Minibinder design against an ArsR family transcriptional regulator

The target is a bacterial transcriptional regulator of the ArsR family. Its binding site is mostly helical, with a nonpolar patch lying between glutamates on one side and a cluster of arginines on the other.

Target sequence: MTKKTESLSMDTLFELAEFFKFFGDTTRIRIIQILLDGEISVNEIAEKLQLEQSVVSHQLRILRTANLVKPRRVGRQIFYSQDDEHIGLIFRTGLSHILHKKEGV

Starting binder, 88 residues: GVEERLYRAMRRLHREGRSKNASLRELARILRRYIRENPGNLFLKYAYKSVKVGLEDDDDVSFEDIARIIIDIKGSPYEDFYRRYLAQ

In silico complex, binder last:
Amino acid sequence: MTKKTESLSMDTLFELAEFFKFFGDTTRIRIIQILLDGEISVNEIAEKLQLEQSVVSHQLRILRTANLVKPRRVGRQIFYSQDDEHIGLIFRTGLSHILHKKEGV
Amino acid sequence: GVEERLYRAMRRLHREGRSKNASLRELARILRRYIRENPGNLFLKYAYKSVKVGLEDDDDVSFEDIARIIIDIKGSPYEDFYRRYLAQ
């Protein structure tokens, strides 16, 4: 019991806490939602969110720093997708919890 | 602490007016030293990754943009302080 808890180091738990903070922004959550449907360009994300491309690019770089999204360059355009399937699973699980609480009201 | 030293280094590099890549490469050197001195500090590692992201994005991003990302990732009481500092 104690050894199992200690083998999941405090460093890992701190990293997990920081990881979840990267989801804790409305614009970043809206971007992640868009990326669930597949790869999309920065310009199209900006259009869908009705935000300036600079604002979207800023948030995408934060997400990229956190390994939540990955870029693919095609000429002068940059496309983004979720980094791996865990990002979508986390979003959907969190959304399911929120919706379940609303049903219980 | 080391975060305050990092913010002072970022302000200095911003004011020096070097090219974006020269400033980011110097910031990377500073961050490698700080990480070595503070190996458990996750913020420094995220700051370093942000610098690398900026170097990968060439003409699409400025030094100021990367500095702001580093501040935003911290999301700390220093955010308002550093924003005011950069505006000067």

At the start, binder helices 3 and 4 cover the target's F22, I62 and T65, while acidic residues in and beside their connecting loop meet the target's R61, R64 and R73. Nothing here comes from an experiment: all structures and effects on binding are computed predictions.

1. If I69->V is applied to the binder, binding is predicted to go up. In helix 4, isoleucine rests against the target's H58, R61 and I62; valine, one carbon smaller, keeps H58 and I62 but loses R61 in this model. The smaller branched side chain may fit more easily against the target helix. The change is carried forward.

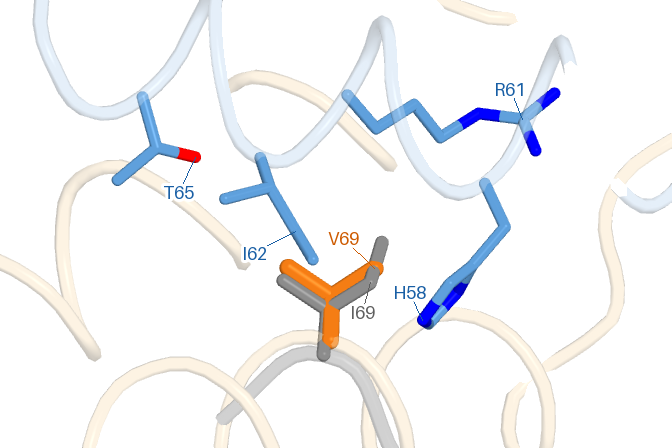
I69->V beside target H58, R61, I62 and T65, with the old side chain gray, the new one orange and target residues blue. Each close-up shows one of several predicted models, with close polar atoms joined by dashes; the text goes by what most predictions agree on, which may be fewer bonds.

2. With D57->E, D60->S and V61->Y in place, the binder is predicted to fall far short of the best design so far. In the loop, E57 keeps the salt bridges to target R61 and R64, S60 gives up a marginal contact with R61, and Y61 lies against that arginine as valine does. Binder V69 regains target R61, but V53 loses it, along with its backbone hydrogen bond to R64. A bulkier loop may displace helix 3, though no single change can be blamed.

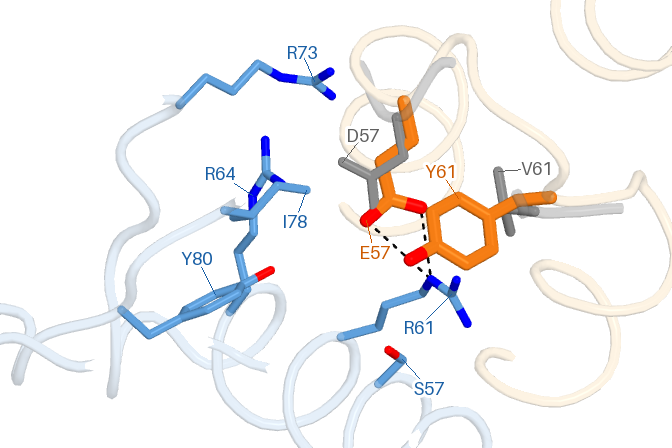
D57->E and V61->Y near target R61, R64 and R73.

3. Grafting Y46->S, K49->Y and V69->H onto the best design so far greatly loosens its predicted grip. Beforehand, binder Y46 covers target F22 and T65, K49 lies on T65 and hydrogen-bonds to N67, and V69 meets H58 and I62. The variant cannot be placed reliably, so its contacts are unknown. Removing an aromatic ring at 46 and adding polarity at 69 could both spoil the nonpolar packing.

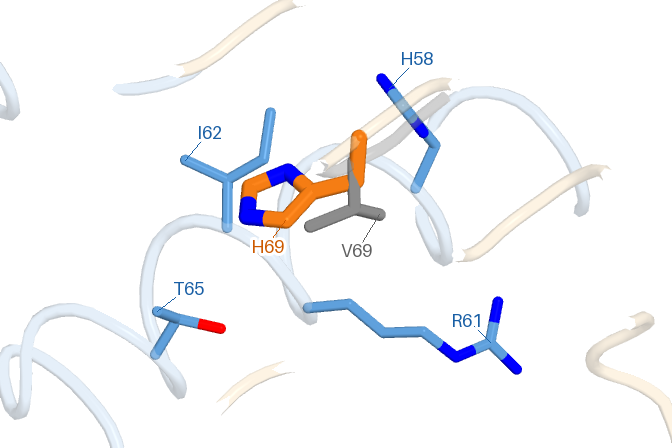
V69->H laid onto the earlier design's pose, with target H58, R61, I62 and T65.

4. What is modeled here is S50->A, and it appears to leave binding about the same. Serine in helix 3 hydrogen-bonds to target T65, whereas alanine has no hydroxyl and only grazes it. That bond therefore seems to add little overall. The best design so far keeps serine.

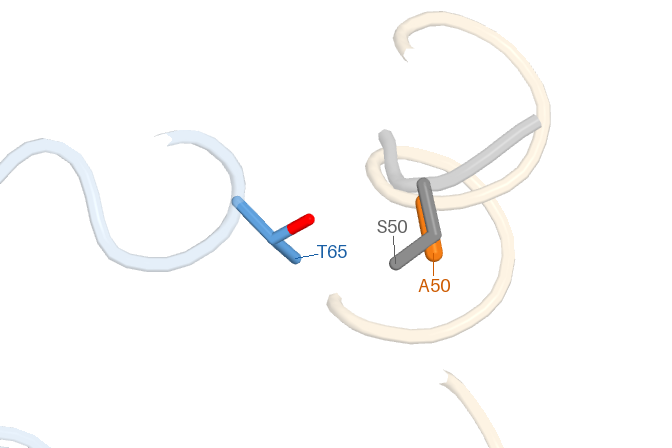
S50->A beside target T65.

5. If E56->D, D57->E and D72->G are applied, binding is expected to drop sharply. The original E56 and D57 form salt bridges with target R64, D57 also pairs with R61, and D72 hydrogen-bonds to H58. No dependable bound structure emerges for the variant. The acid swaps keep their charge but alter their reach, while glycine removes the side chain facing target H58 and may destabilize helix 4.

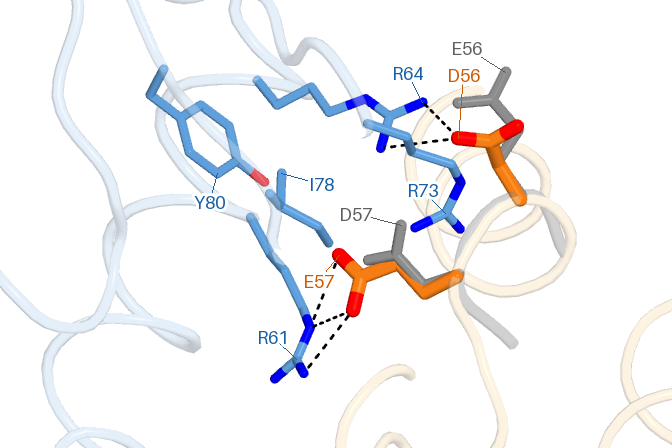
E56->D and D57->E near target R61, R64 and R73.

6. With V53->F and D72->V in place, the modeled binder does far worse than the best design so far. V53 in helix 3 sits against target R61 and R64, with a backbone hydrogen bond to R64, and D72 bonds to target H58. The new arrangement is uncertain. Phenylalanine may be too large beside the arginines, and valine's side chain cannot hydrogen-bond to histidine.

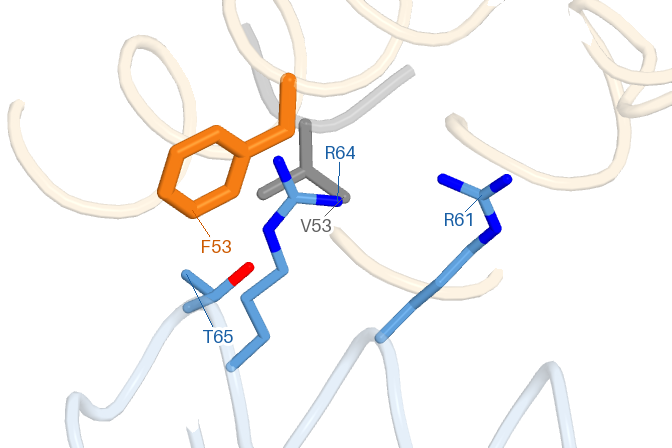
V53->F beside target R61, R64 and T65.

7. Adding H14->Y, D57->E and D58->P to the best design so far weakens its predicted hold. Position 14 in helix 1 makes no lasting target contact either way. E57 preserves the salt bridges to target R61 and R64, P58 gains contact with R73, and V69 with R61, but binder V53 loses its backbone hydrogen bond to R64. Proline may constrain the loop unfavorably; in any case, the added contacts bring no net gain.

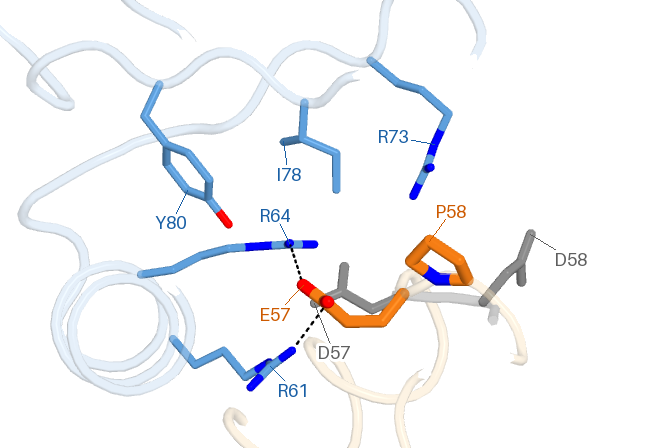
D57->E and D58->P near target R61, R64 and R73.

8. The changes modeled next are Y46->L and S50->Y, and they appear to impair binding severely. Both original helix 3 residues meet target T65, and Y46 also covers F22. The variant has no trustworthy placement. A tyrosine ring may not fit where serine sits, and leucine may cover the patch less well than the aromatic it replaces.

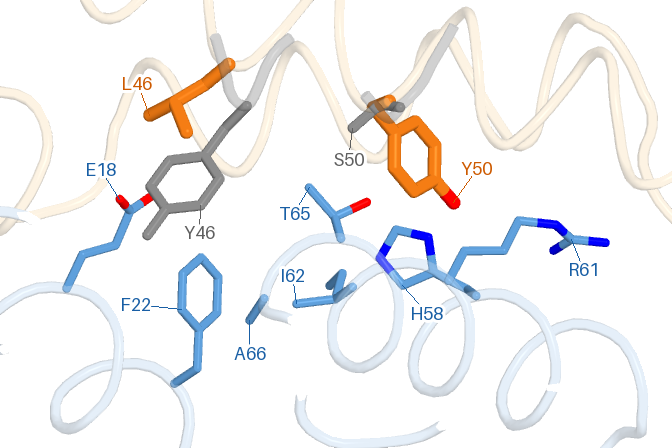
Y46->L and S50->Y with target residues including F22, I62 and T65.

9. If E56->D, K74->A and S76->I are applied, predicted binding goes up. The shorter D56 loses the salt bridge to target R64 and only brushes it. Positions 74 in helix 4 and 76 in the following loop have no stable target contact before or after, while binder D72 gains packing against target I62. Helix 4 may settle differently, but the contacts do not show which change helps. All three are carried forward.

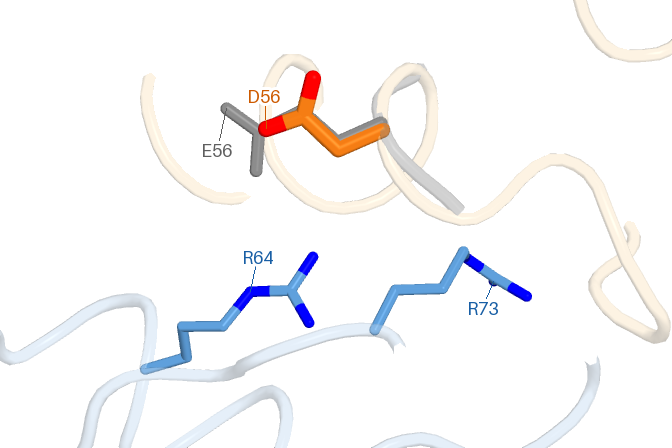
E56->D beside target R64 and R73.

10. With Y7->F and S50->F in place, the binder is predicted to trail the best design so far by a wide margin. Y7 in helix 1 has no regular contact with the target, while S50 hydrogen-bonds to target T65. The variant's binding geometry is unresolved. Since alanine is tolerated at 50 and both variants with an aromatic there fare badly, crowding is a likelier cause than the missing hydroxyl, although neither aromatic is tested alone.

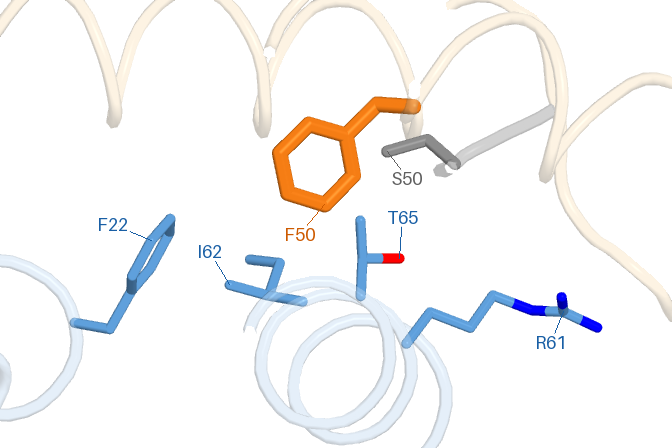
S50->F with target F22, R61, I62 and T65.

11. Grafting V61->E onto the best design so far loosens its computed grip. Binder V61 lies against target R61; glutamate keeps that contact and adds a salt bridge, so the contacts alone do not explain the loss. Another negative charge in an already acidic loop may cost more, through repulsion or lost hydration, than the pairing returns.

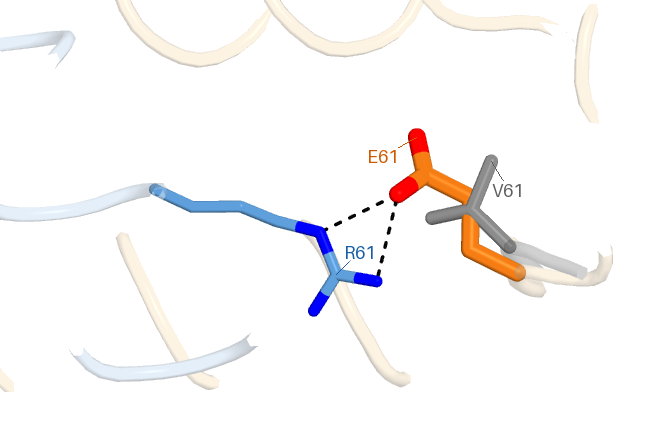
Binder V61->E beside target R61.

12. What is modeled in this case is V53->L, D56->Q and D59->N, and the set appears to impair binding. Leucine still touches target R64, but loses valine's packing against R61 and the backbone hydrogen bond to R64. Binder position 56 remains in only faint contact with R64, and 59 has no consistent partner. The lost contacts suggest a poorer fit at 53, though removing negative charge near the arginines may also matter.

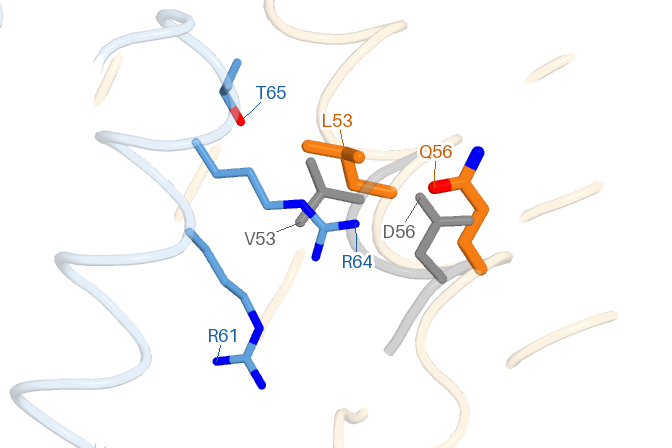
V53->L and D56->Q near target R61, R64 and T65.

13. If V53->R, D57->V and V69->T are applied, binding is predicted to fall steeply. Beforehand, binder V53 and D57 both engage target R61 and R64, and V69 touches H58, R61 and I62. Without a reliable model of the new complex, only chemistry offers reasons: a positive charge arrives beside the arginines, the acid pairing with them disappears, and a hydroxyl enters a packed position.

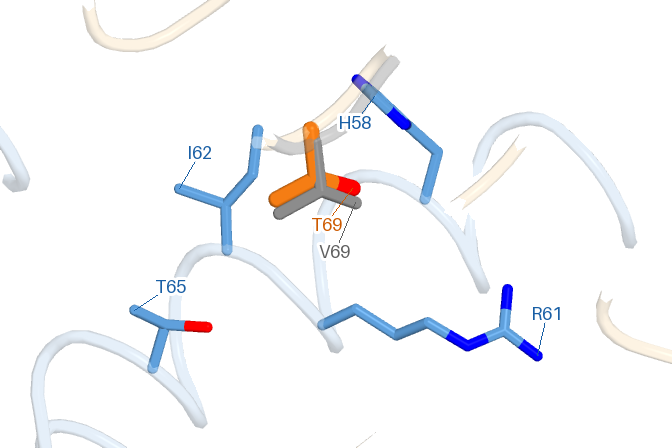
V69->T laid onto the earlier design's pose, with target H58, R61, I62 and T65.

14. With D57->E alone in place, the binder is predicted to roughly match the best design so far. Glutamate keeps the salt bridge to target R61 and packs against it, but loses the bridge to R64, which binder D56 now leans on. Either acid seems to serve, suggesting that the losses in variants 2, 5 and 7 involve their other changes, although the background differs. Aspartate is retained.

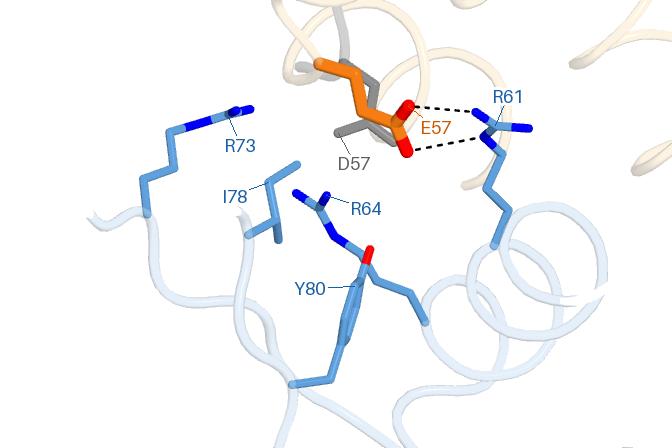
D57->E near target R61, R64 and R73.

15. Introducing D59->E and I73->R into the best design so far greatly weakens its predicted grip. Loop residue D59 makes no sustained target contact, whereas I73 in helix 4 sits on target F22 and T65. The variant finds no convincing bound position. A long, charged side chain on this nonpolar patch is the more plausible cause, though it is not isolated.

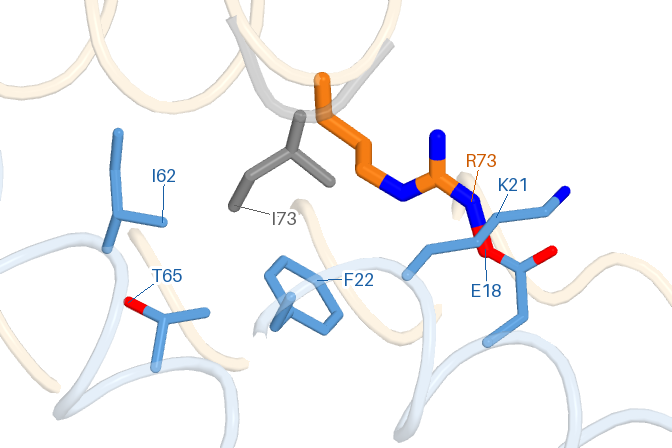
Binder I73->R with target E18, K21, F22, I62 and T65.

16. The pair modeled here is G1->S and A67->L, and it appears to enhance binding. Neither the binder's N-terminal residue nor position 67 in helix 4 holds a target contact before or after, so contacts do not explain the gain. Leucine might support the binder's own fold, but the effects cannot be separated. Both changes are kept.

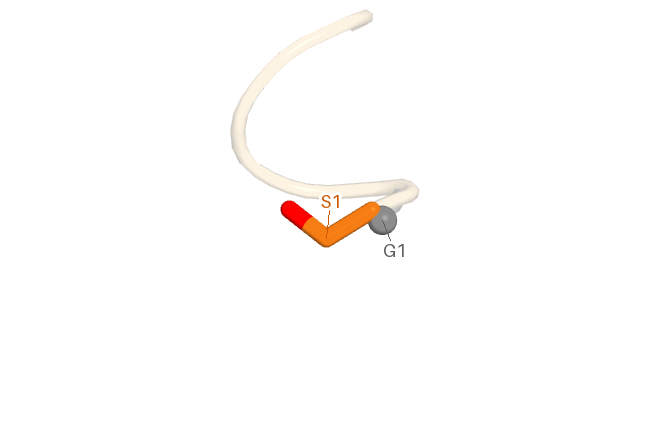
G1->S, with no target residue close enough to be drawn.

The best design overall is variant 16, which carries G1->S, E56->D, A67->L, I69->V, K74->A and S76->I. It is predicted to bind far better than the starting binder, and its interface is modeled with confidence.

Final sequence: SVEERLYRAMRRLHREGRSKNASLRELARILRRYIRENPGNLFLKYAYKSVKVGLDDDDDVSFEDILRVIIDIAGIPYEDFYRRYLAQ

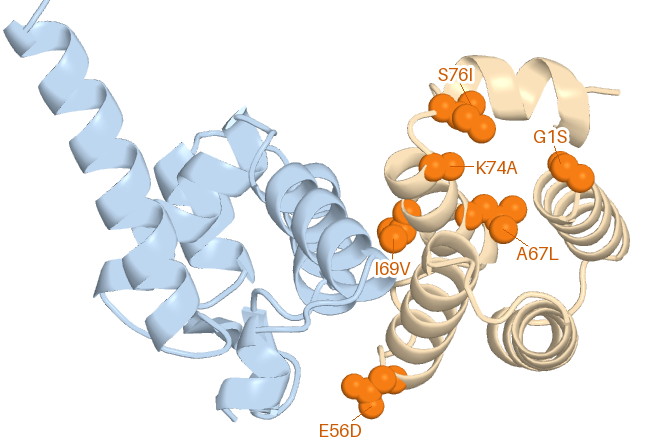
The final complex, with the target pale blue, the binder pale orange and side chains that differ from the start as orange spheres.

The predictions favor nonpolar cover for the target's F22, I62 and T65, supplied by an aromatic Y46 and the branched I73 and V69; at 69, valine is preferred to isoleucine. Around this patch, binder L42 rests on target F14 and E15, K49 hydrogen-bonds to N67, and D72 bonds to H58 while packing against I62. Binder position 50, facing target T65, is best kept small, as serine or alanine.

At the target's arginines, the predictions favor compact valines at binder positions 53 and 61 and an acid at 57. In the final model, D57 pairs with target R61, R64 and R73, and D56 also pairs with R73. The designs that keep improving preserve the backbone hydrogen bond from binder V53 to target R64, and changes outside the interface can help too. Glutamate at binder position 61 is disfavored despite its salt bridge. On the less direct evidence of combined changes, the predictions also argue against bulk at 50 or 53, polar or charged side chains at 69 or 73, and giving up Y46 or D72.